Antibody Fv design against LYR motif-containing protein 2

The target is LYR motif-containing protein 2 from Mycena: MVLTLRHFILKQQVFNLYRYAIRNTRAIHDPLTRKETIMWIRAEFERNRHLTDLALIEDKLKMGRRELKQVLPTASSSSHSH

The starting Fv, numbered sequentially along each chain (H: heavy, L: light, with target residues left unprefixed), is: VH: EVQLQESGPSLVKPSQTLSLTCSVTGDPITSLQRSWIRKFPGNKLEYMGYILNRNYKYYHPSLKSRISITRDTSKNQHYLQLSSVTTEDTATYYCANQYLEYWGEGTLVTVSA VL: DIVLTQSPATLSVTPGDSVSLSCRASQSVSKSLHWYQQKSHESPRLLIKYASILESGIPSRFSGSGSGTDFTLSINSVETEDFGMYFCQQSLDLPYTFGGGTKLEIK

All structures and effects on binding here are computed from a model's assessment of the interface, not measured.

Against the target, the H:Q33W/L:S30K mutant is predicted to perform worse than the starting design. H:Q33 in CDR-H1 only grazes W40, and L:S30 in CDR-L1 only grazes D59. With both enlarged, the Fv cannot be placed reliably on the target, so there are no contacts to show which substitution is responsible. The starting design remains the running best.

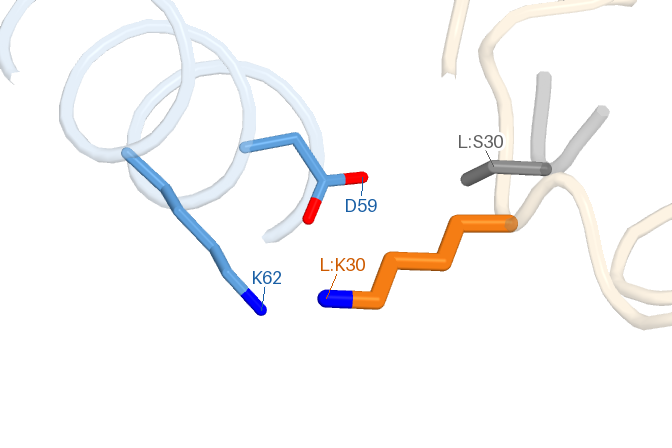
L:S30K near target D59 and K62, with the old side chain in gray, the new one in orange and target residues in blue. These views use one predicted model apiece and draw its polar contacts as dashes; the description keeps to bonds found in a majority of the models.

Taken as a pair, H:Q98R/L:L92F appears binding-neutral in the prediction. In CDR-H3, H:Q98 gives up a hydrogen bond to E44, and the longer, positive arginine forms a salt bridge with E67. In CDR-L3, L:F92 rests against M63, where the leucine has no steady contact. H:Q33 takes over from H:L32 against W40, and framework H:T73 loses its hydrogen bond to E36. Gains and losses may cancel, and the pair is not kept.

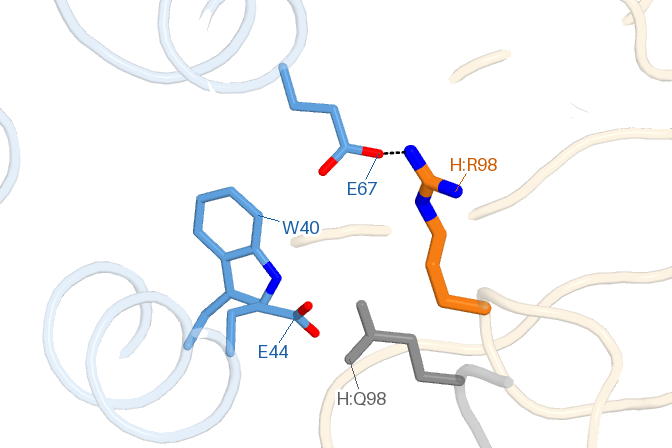
H:Q98R with target W40, E44 and E67.

The model output for H:Y58G/H:Y99F is impaired binding. H:Y99 in CDR-H3 lies against E44 and R47 and hydrogen bonds to E44, while H:Y58 in CDR-H2 has no consistent target contact. The mutant has no dependable binding position. Phenylalanine lacks the tyrosine hydroxyl and glycine may loosen CDR-H2, so either could contribute. Both are dropped.

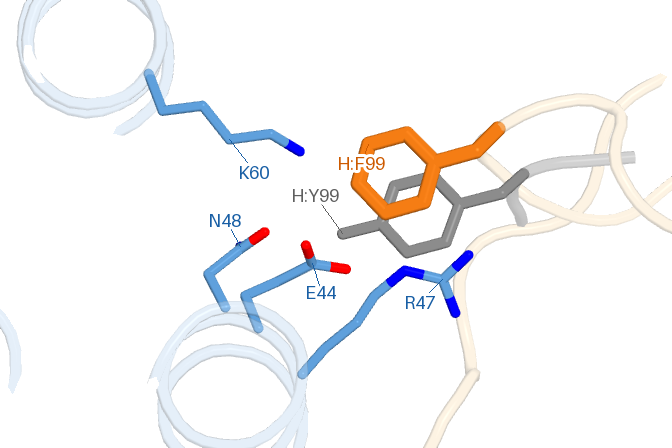
H:Y99F with target E44, R47, N48 and K60.

The H:T30S/H:Q33F mutant is predicted to perform on par with the running best. Both sites are in CDR-H1. H:S30 loses the threonine's faint contact with A43, while H:F33 sets an aromatic ring against W40, which the glutamine hardly reaches. H:I29 gains contact with A43, and the hydrogen bond from H:T73 to E36 disappears. The added packing brings no net benefit, and the starting design stays.

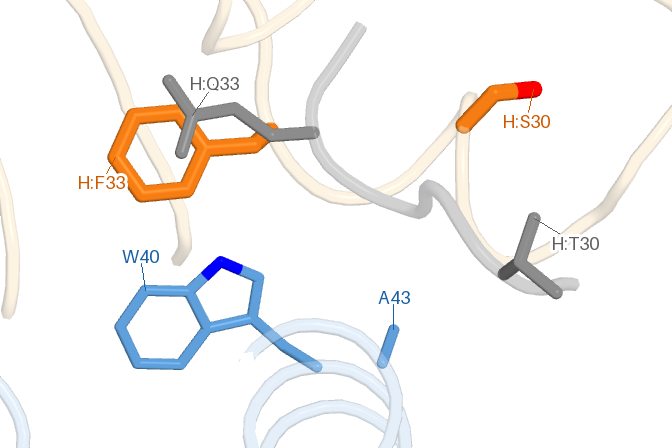
H:T30S/H:Q33F with target W40 and A43.

Taken on its own, H:Y99L appears to disfavor binding in the model. The tyrosine's contacts with E44 and R47 give way to a complex too uncertain to interpret. Leucine is hydrophobic but has neither a flat ring nor a side-chain hydrogen bond donor, which suggests that this position needs one or both. The leucine is not kept.

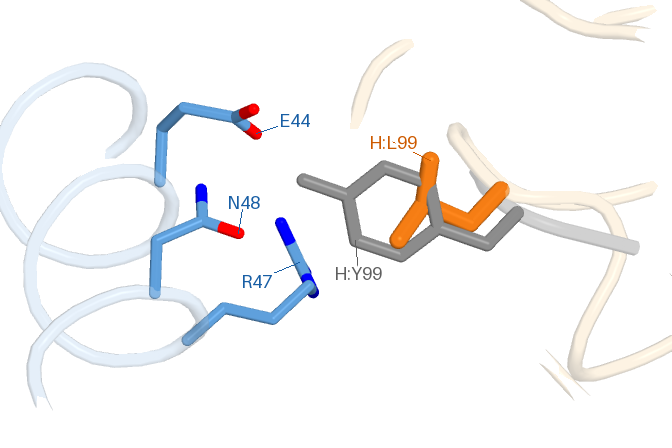
H:Y99L with target E44, R47 and N48.

For H:N55D/L:I53P, the model gives impaired binding. H:N55 in CDR-H2 only brushes T33, as L:I53 in CDR-L2 does L56, yet the mutant cannot be positioned with confidence. Such marginal contacts do not explain the result, although a new negative charge or a proline's backbone constraint might. The running best is unchanged.

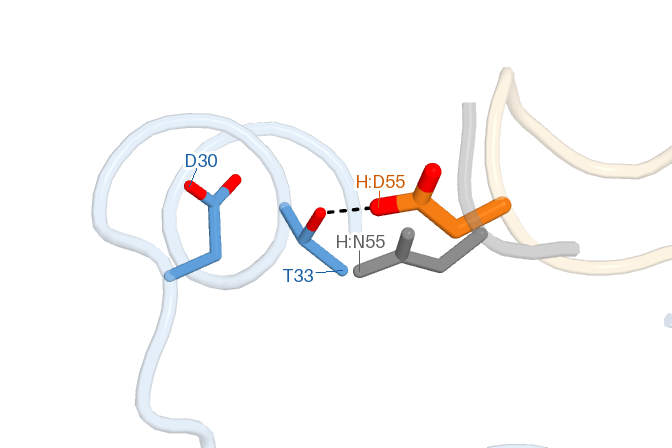
H:N55D with target D30 and T33.

Against the target, the H:N53V/H:Y99W mutant is predicted to perform better than the running best. In CDR-H2, polar H:N53 skims T33, E36 and T37, whereas valine packs against T37, W40 and V71, a largely nonpolar patch that plausibly suits it. H:W99 preserves the tyrosine's contacts with E44 and R47, including the hydrogen bond to E44, consistent with a need for a ring bearing a donor.

The Fv also shifts on the target. H:I29 meets A43, and H:R54 trades its salt bridge with D30 for packing against I28 and T33. H:L32 leaves W40, and H:T73 no longer bonds to E36. The credit cannot be divided between the substitutions, and both are carried forward in the new running best.

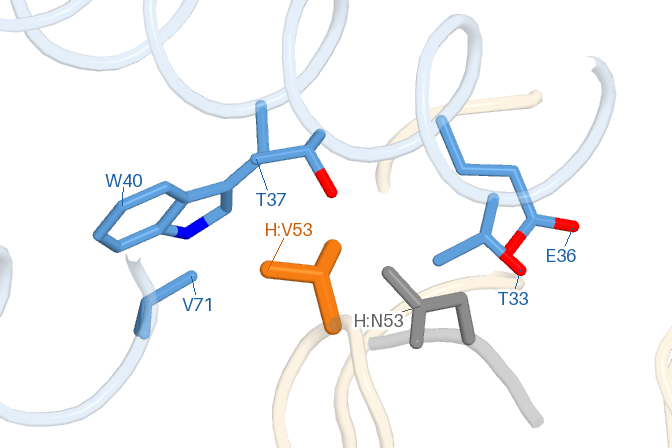
H:N53V with target T33, E36, T37, W40 and V71.

Taken together, L:S30D/L:S32G in CDR-L1 is predicted to disfavor binding. In the running best, L:S30 hydrogen bonds to D59 and L:S32 lightly contacts it. L:D30 instead lies against L51 and hydrogen bonds to T52 and the backbone of T52 and D53, while L:G32 has no steady partner. The Fv moves, bringing H:V53 to E36, H:W99 to A43 and L:Y50 to R47, but parting H:I29 from A43, H:V53 from V71 and H:R54 from I28. Repulsion between the new aspartate and D59 may contribute, as may glycine's flexibility. The pair is discarded.

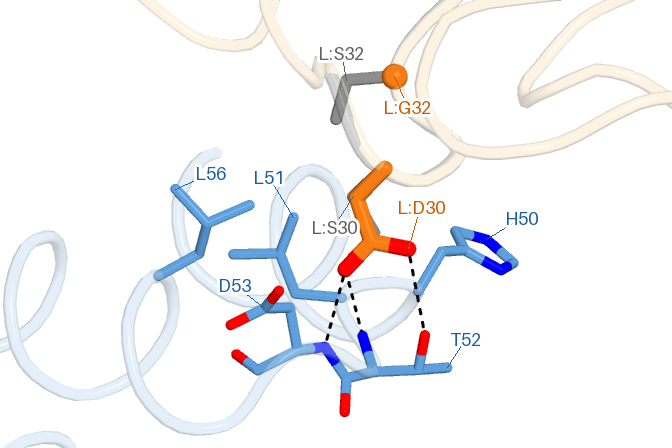
L:S30D/L:S32G with target H50, L51, T52, D53 and L56, the old binder laid onto the new pose.

The model output for L:S91F is impaired binding. This CDR-L3 position makes only glancing contact with M63 as either serine or phenylalanine, and H:Q98 loses its hydrogen bond to E44. The bulky ring may disturb the neighboring loops without adding useful packing. The serine stays.

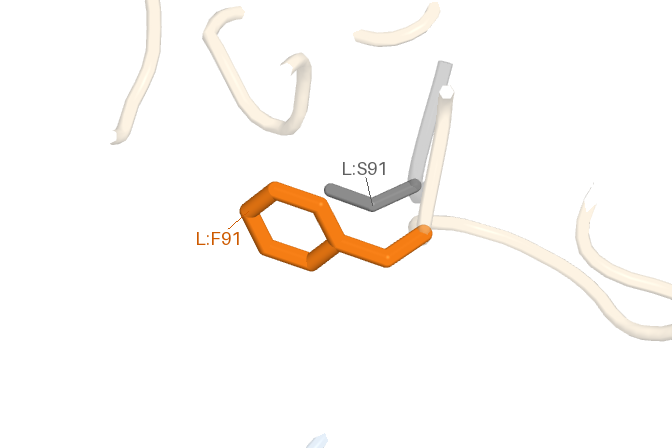
L:S91F, with no target residue close enough to be drawn.

The H:L32R/H:Y56W mutant is predicted to perform far worse than the running best. H:L32 in CDR-H1 sits against E36, and H:Y56 in CDR-H2 covers Q70 and V71. Arginine beside a glutamate looks reasonable on charge alone, but no credible complex emerges. One or both sites may lack room for a larger side chain, and neither substitution is kept.

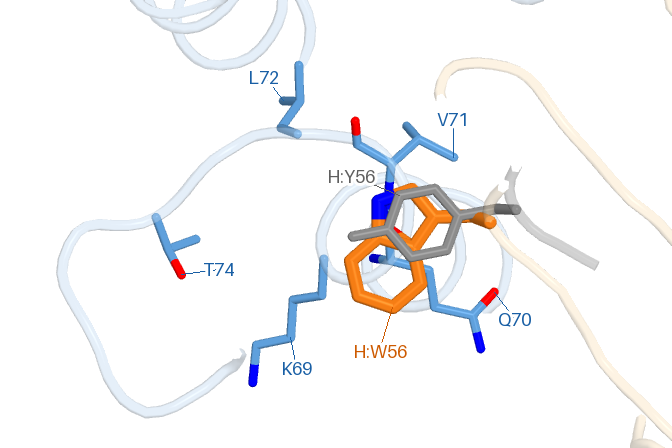
H:Y56W with target K69, Q70, V71, L72 and T74.

Taken on its own, L:K31R appears binding-neutral in the model. L:K31 in CDR-L1 both packs against D53 and forms a salt bridge with it, and arginine retains only the salt bridge. The positive charge therefore seems to matter more than which side chain supplies it. The running best keeps its lysine.

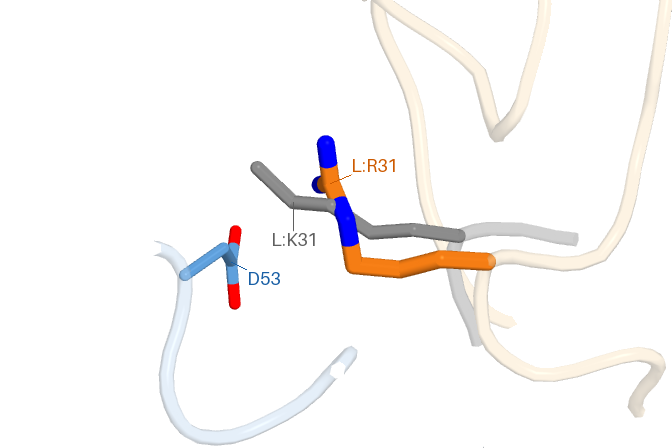
L:K31R with target D53.

For L:S32I, the model gives improved binding. The serine hardly reaches D59, whereas isoleucine packs against M63. Elsewhere H:W99 gains A43, while H:I29 loses M39 and H:V53 loses W40 and V71. Matching a branched hydrophobic side chain to the methionine is a likely source of the gain despite those losses. L:S32I joins the running best.

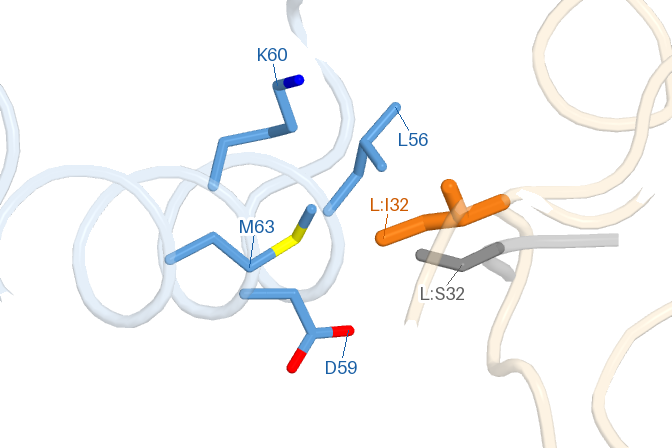
L:S32I with target L56, D59, K60 and M63.

Against the target, the H:Q33W/H:Q98R mutant is predicted to perform better than the running best. At this stage both glutamines are marginal, H:Q33 near W40 and H:Q98 near W40 and E44. H:W33 spreads its indole over E36, M39, W40 and A43, along one face of a helix, and hydrogen bonds to E36. H:R98 forms a salt bridge with E67. H:V53 recovers W40 and V71 and H:R54 gains I28, while H:I29 leaves A43, H:L32 leaves M39 and H:L52 leaves V71.

Both substitutions are carried forward. Each appears earlier in a pair that brings no gain, so their value seems to depend on the accompanying substitution or on the rest of the Fv.

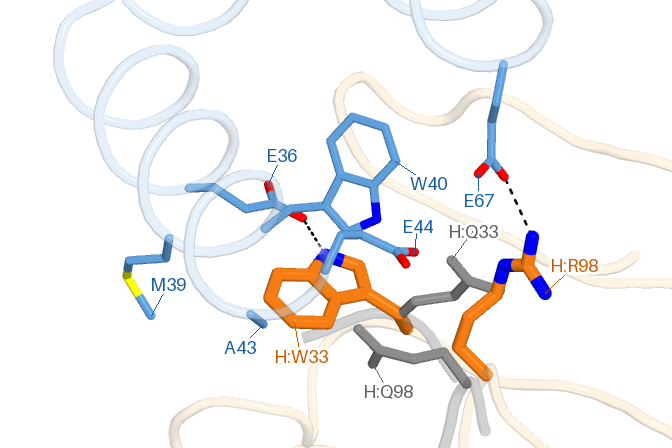
H:Q33W/H:Q98R with target E36, M39, W40, A43, E44 and E67.

Taken as a pair, H:L32I/H:R54S is predicted to disfavor binding. Isoleucine keeps the leucine's contact with E36. H:R54 in CDR-H2 now lies along I28, T33 and P73 and hydrogen bonds to the V71 backbone, but the short serine only grazes T33. H:W33 also loses its packing and hydrogen bond with E36, and H:V53 loses W40. The contacts point toward the missing arginine, though the pair does not isolate it. Both substitutions are dropped.

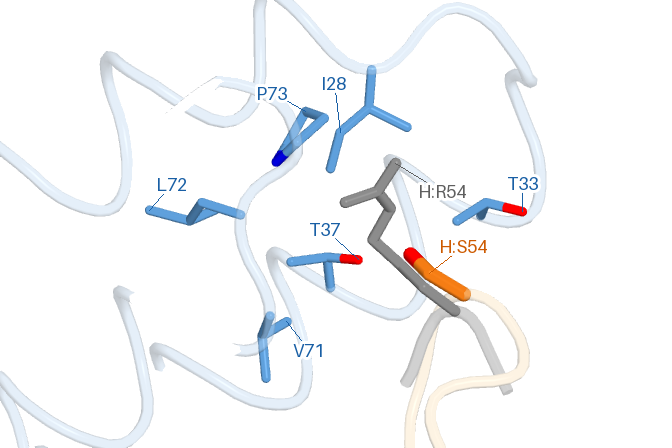
H:R54S with target I28, T33, V71 and P73.

The model output for H:R54Y/L:I32T is severely impaired binding. Tyrosine still meets I28 and T33 but loses P73 and the bond to the V71 backbone. L:I32, which by now contacts L56 and M63, becomes a smaller, more polar threonine that only skims L56 and D59. L:Y50 also parts from L51. Losses on both chains may account for the size of the drop, and the running best stands.

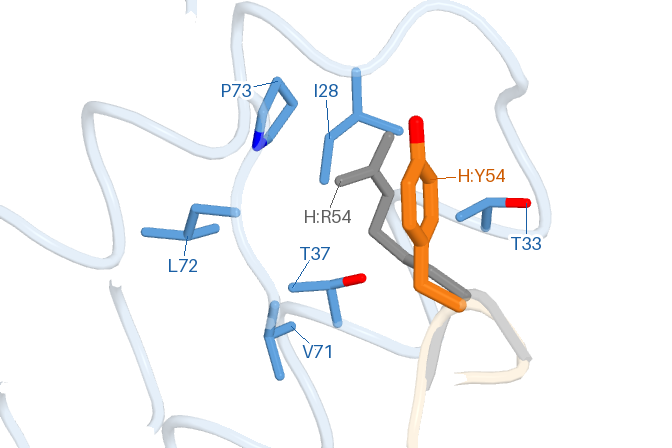
H:R54Y with target I28, T33, V71 and P73.

The H:R54K/L:Y50F mutant is predicted to perform far worse than the running best. Lysine keeps the charge of H:R54 but lacks its flat guanidinium group and has less reach. L:Y50 in CDR-L2 contacts L51, L56 and K60 and hydrogen bonds to K60, a bond that the phenylalanine side chain cannot make. The mutant has no trustworthy placement, so disrupted hydrogen bonding is only a possible cause. Neither of these conservative-looking substitutions is kept.

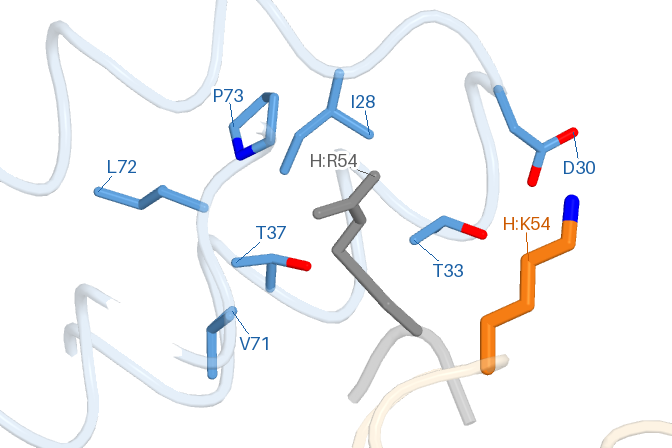
H:R54K with target I28, D30, T33, V71 and P73.

Taken on its own, L:L92N appears to disfavor binding in the prediction. In the running best, L:L92 rests against M63 and its backbone hydrogen bonds to R66, while asparagine holds no steady contact. Since phenylalanine also reaches M63 in an earlier, neutral pair, the position seems to prefer a nonpolar side chain. The leucine stays.

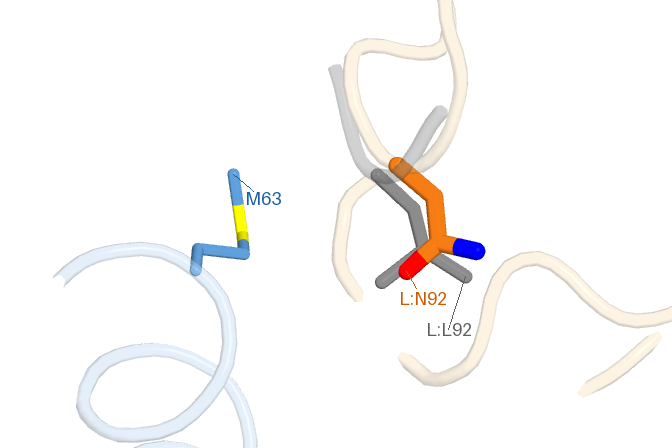
L:L92N with target M63.

For L:S30K/L:Y50N, the model gives improved binding. L:K30 replaces the serine's hydrogen bond to D59 with packing and a salt bridge. L:N50 gives up the tyrosine's packing against L51 and K60 but keeps the L56 contact and the hydrogen bond to K60. L:I32 moves from L56 to K60. Charge pairing and the retained bond plausibly explain the gain, but neither substitution is isolated, and L:S30K also occurs in the unfavorable first mutant. The pair is carried forward.

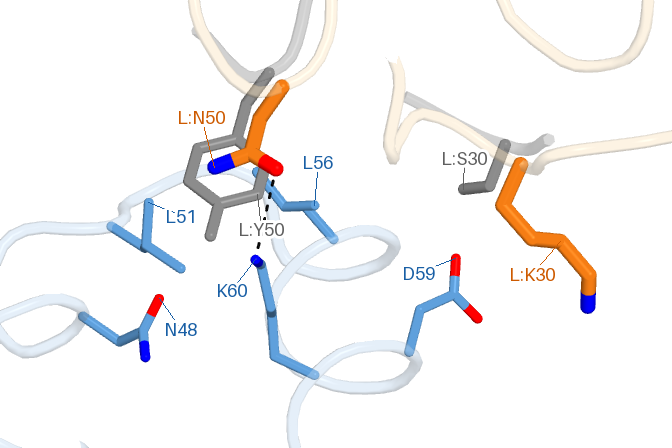
L:S30K/L:Y50N with target N48, L51, L56, D59 and K60.

The best design overall carries H:Q33W/H:N53V/H:Q98R/H:Y99W/L:S30K/L:S32I/L:Y50N. It is predicted to bind far better than the starting design, with a confidently modelled interface. Its sequence is: VH: EVQLQESGPSLVKPSQTLSLTCSVTGDPITSLWRSWIRKFPGNKLEYMGYILVRNYKYYHPSLKSRISITRDTSKNQHYLQLSSVTTEDTATYYCANRWLEYWGEGTLVTVSA VL: DIVLTQSPATLSVTPGDSVSLSCRASQSVKKILHWYQQKSHESPRLLIKNASILESGIPSRFSGSGSGTDFTLSINSVETEDFGMYFCQQSLDLPYTFGGGTKLEIK

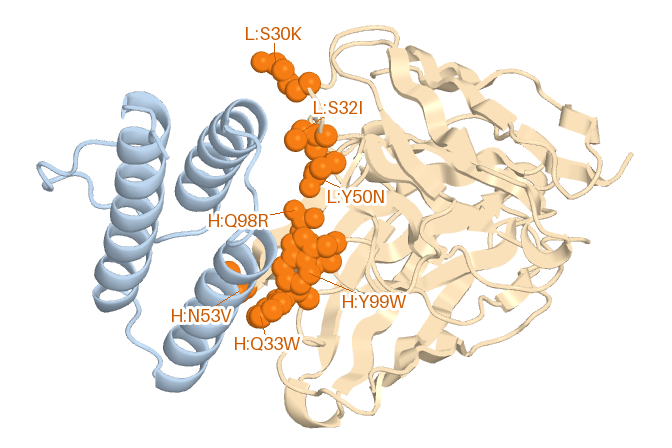
The whole final complex, with the target in pale blue, the binder in pale orange and side chains that differ from the start as orange spheres.

On the heavy chain, the predictions favor aromatic and nonpolar side chains around target W40 and V71: H:W33 across the helix from E36 to A43, H:L52 and H:V53 against W40, and H:Y56 over Q70 and V71. They favor arginine at H:54, reaching I28, T33, P73 and the V71 backbone, and a ring with a hydrogen bond donor at H:99, facing E44 and R47. On the light chain, they favor hydrophobic residues at L:32 and L:92 around M63, and a hydrogen bond partner for K60 at L:50, where a ring appears dispensable. Complementary charges complete the modelled interface: H:R71 with E36, H:R98 with E67, H:E101 with R47, L:K30 with D59, lysine or arginine at L:31 with D53, and L:D93 with R66.

The predictions argue most directly against H:Y99L, L:S91F and L:L92N, each tried alone. With less certainty, because the evidence comes from pairs, they also disfavor replacing H:R54, putting phenylalanine at H:99 or L:50, placing an acid at L:30, using glycine or threonine at L:32, and enlarging H:L32 and H:Y56 together.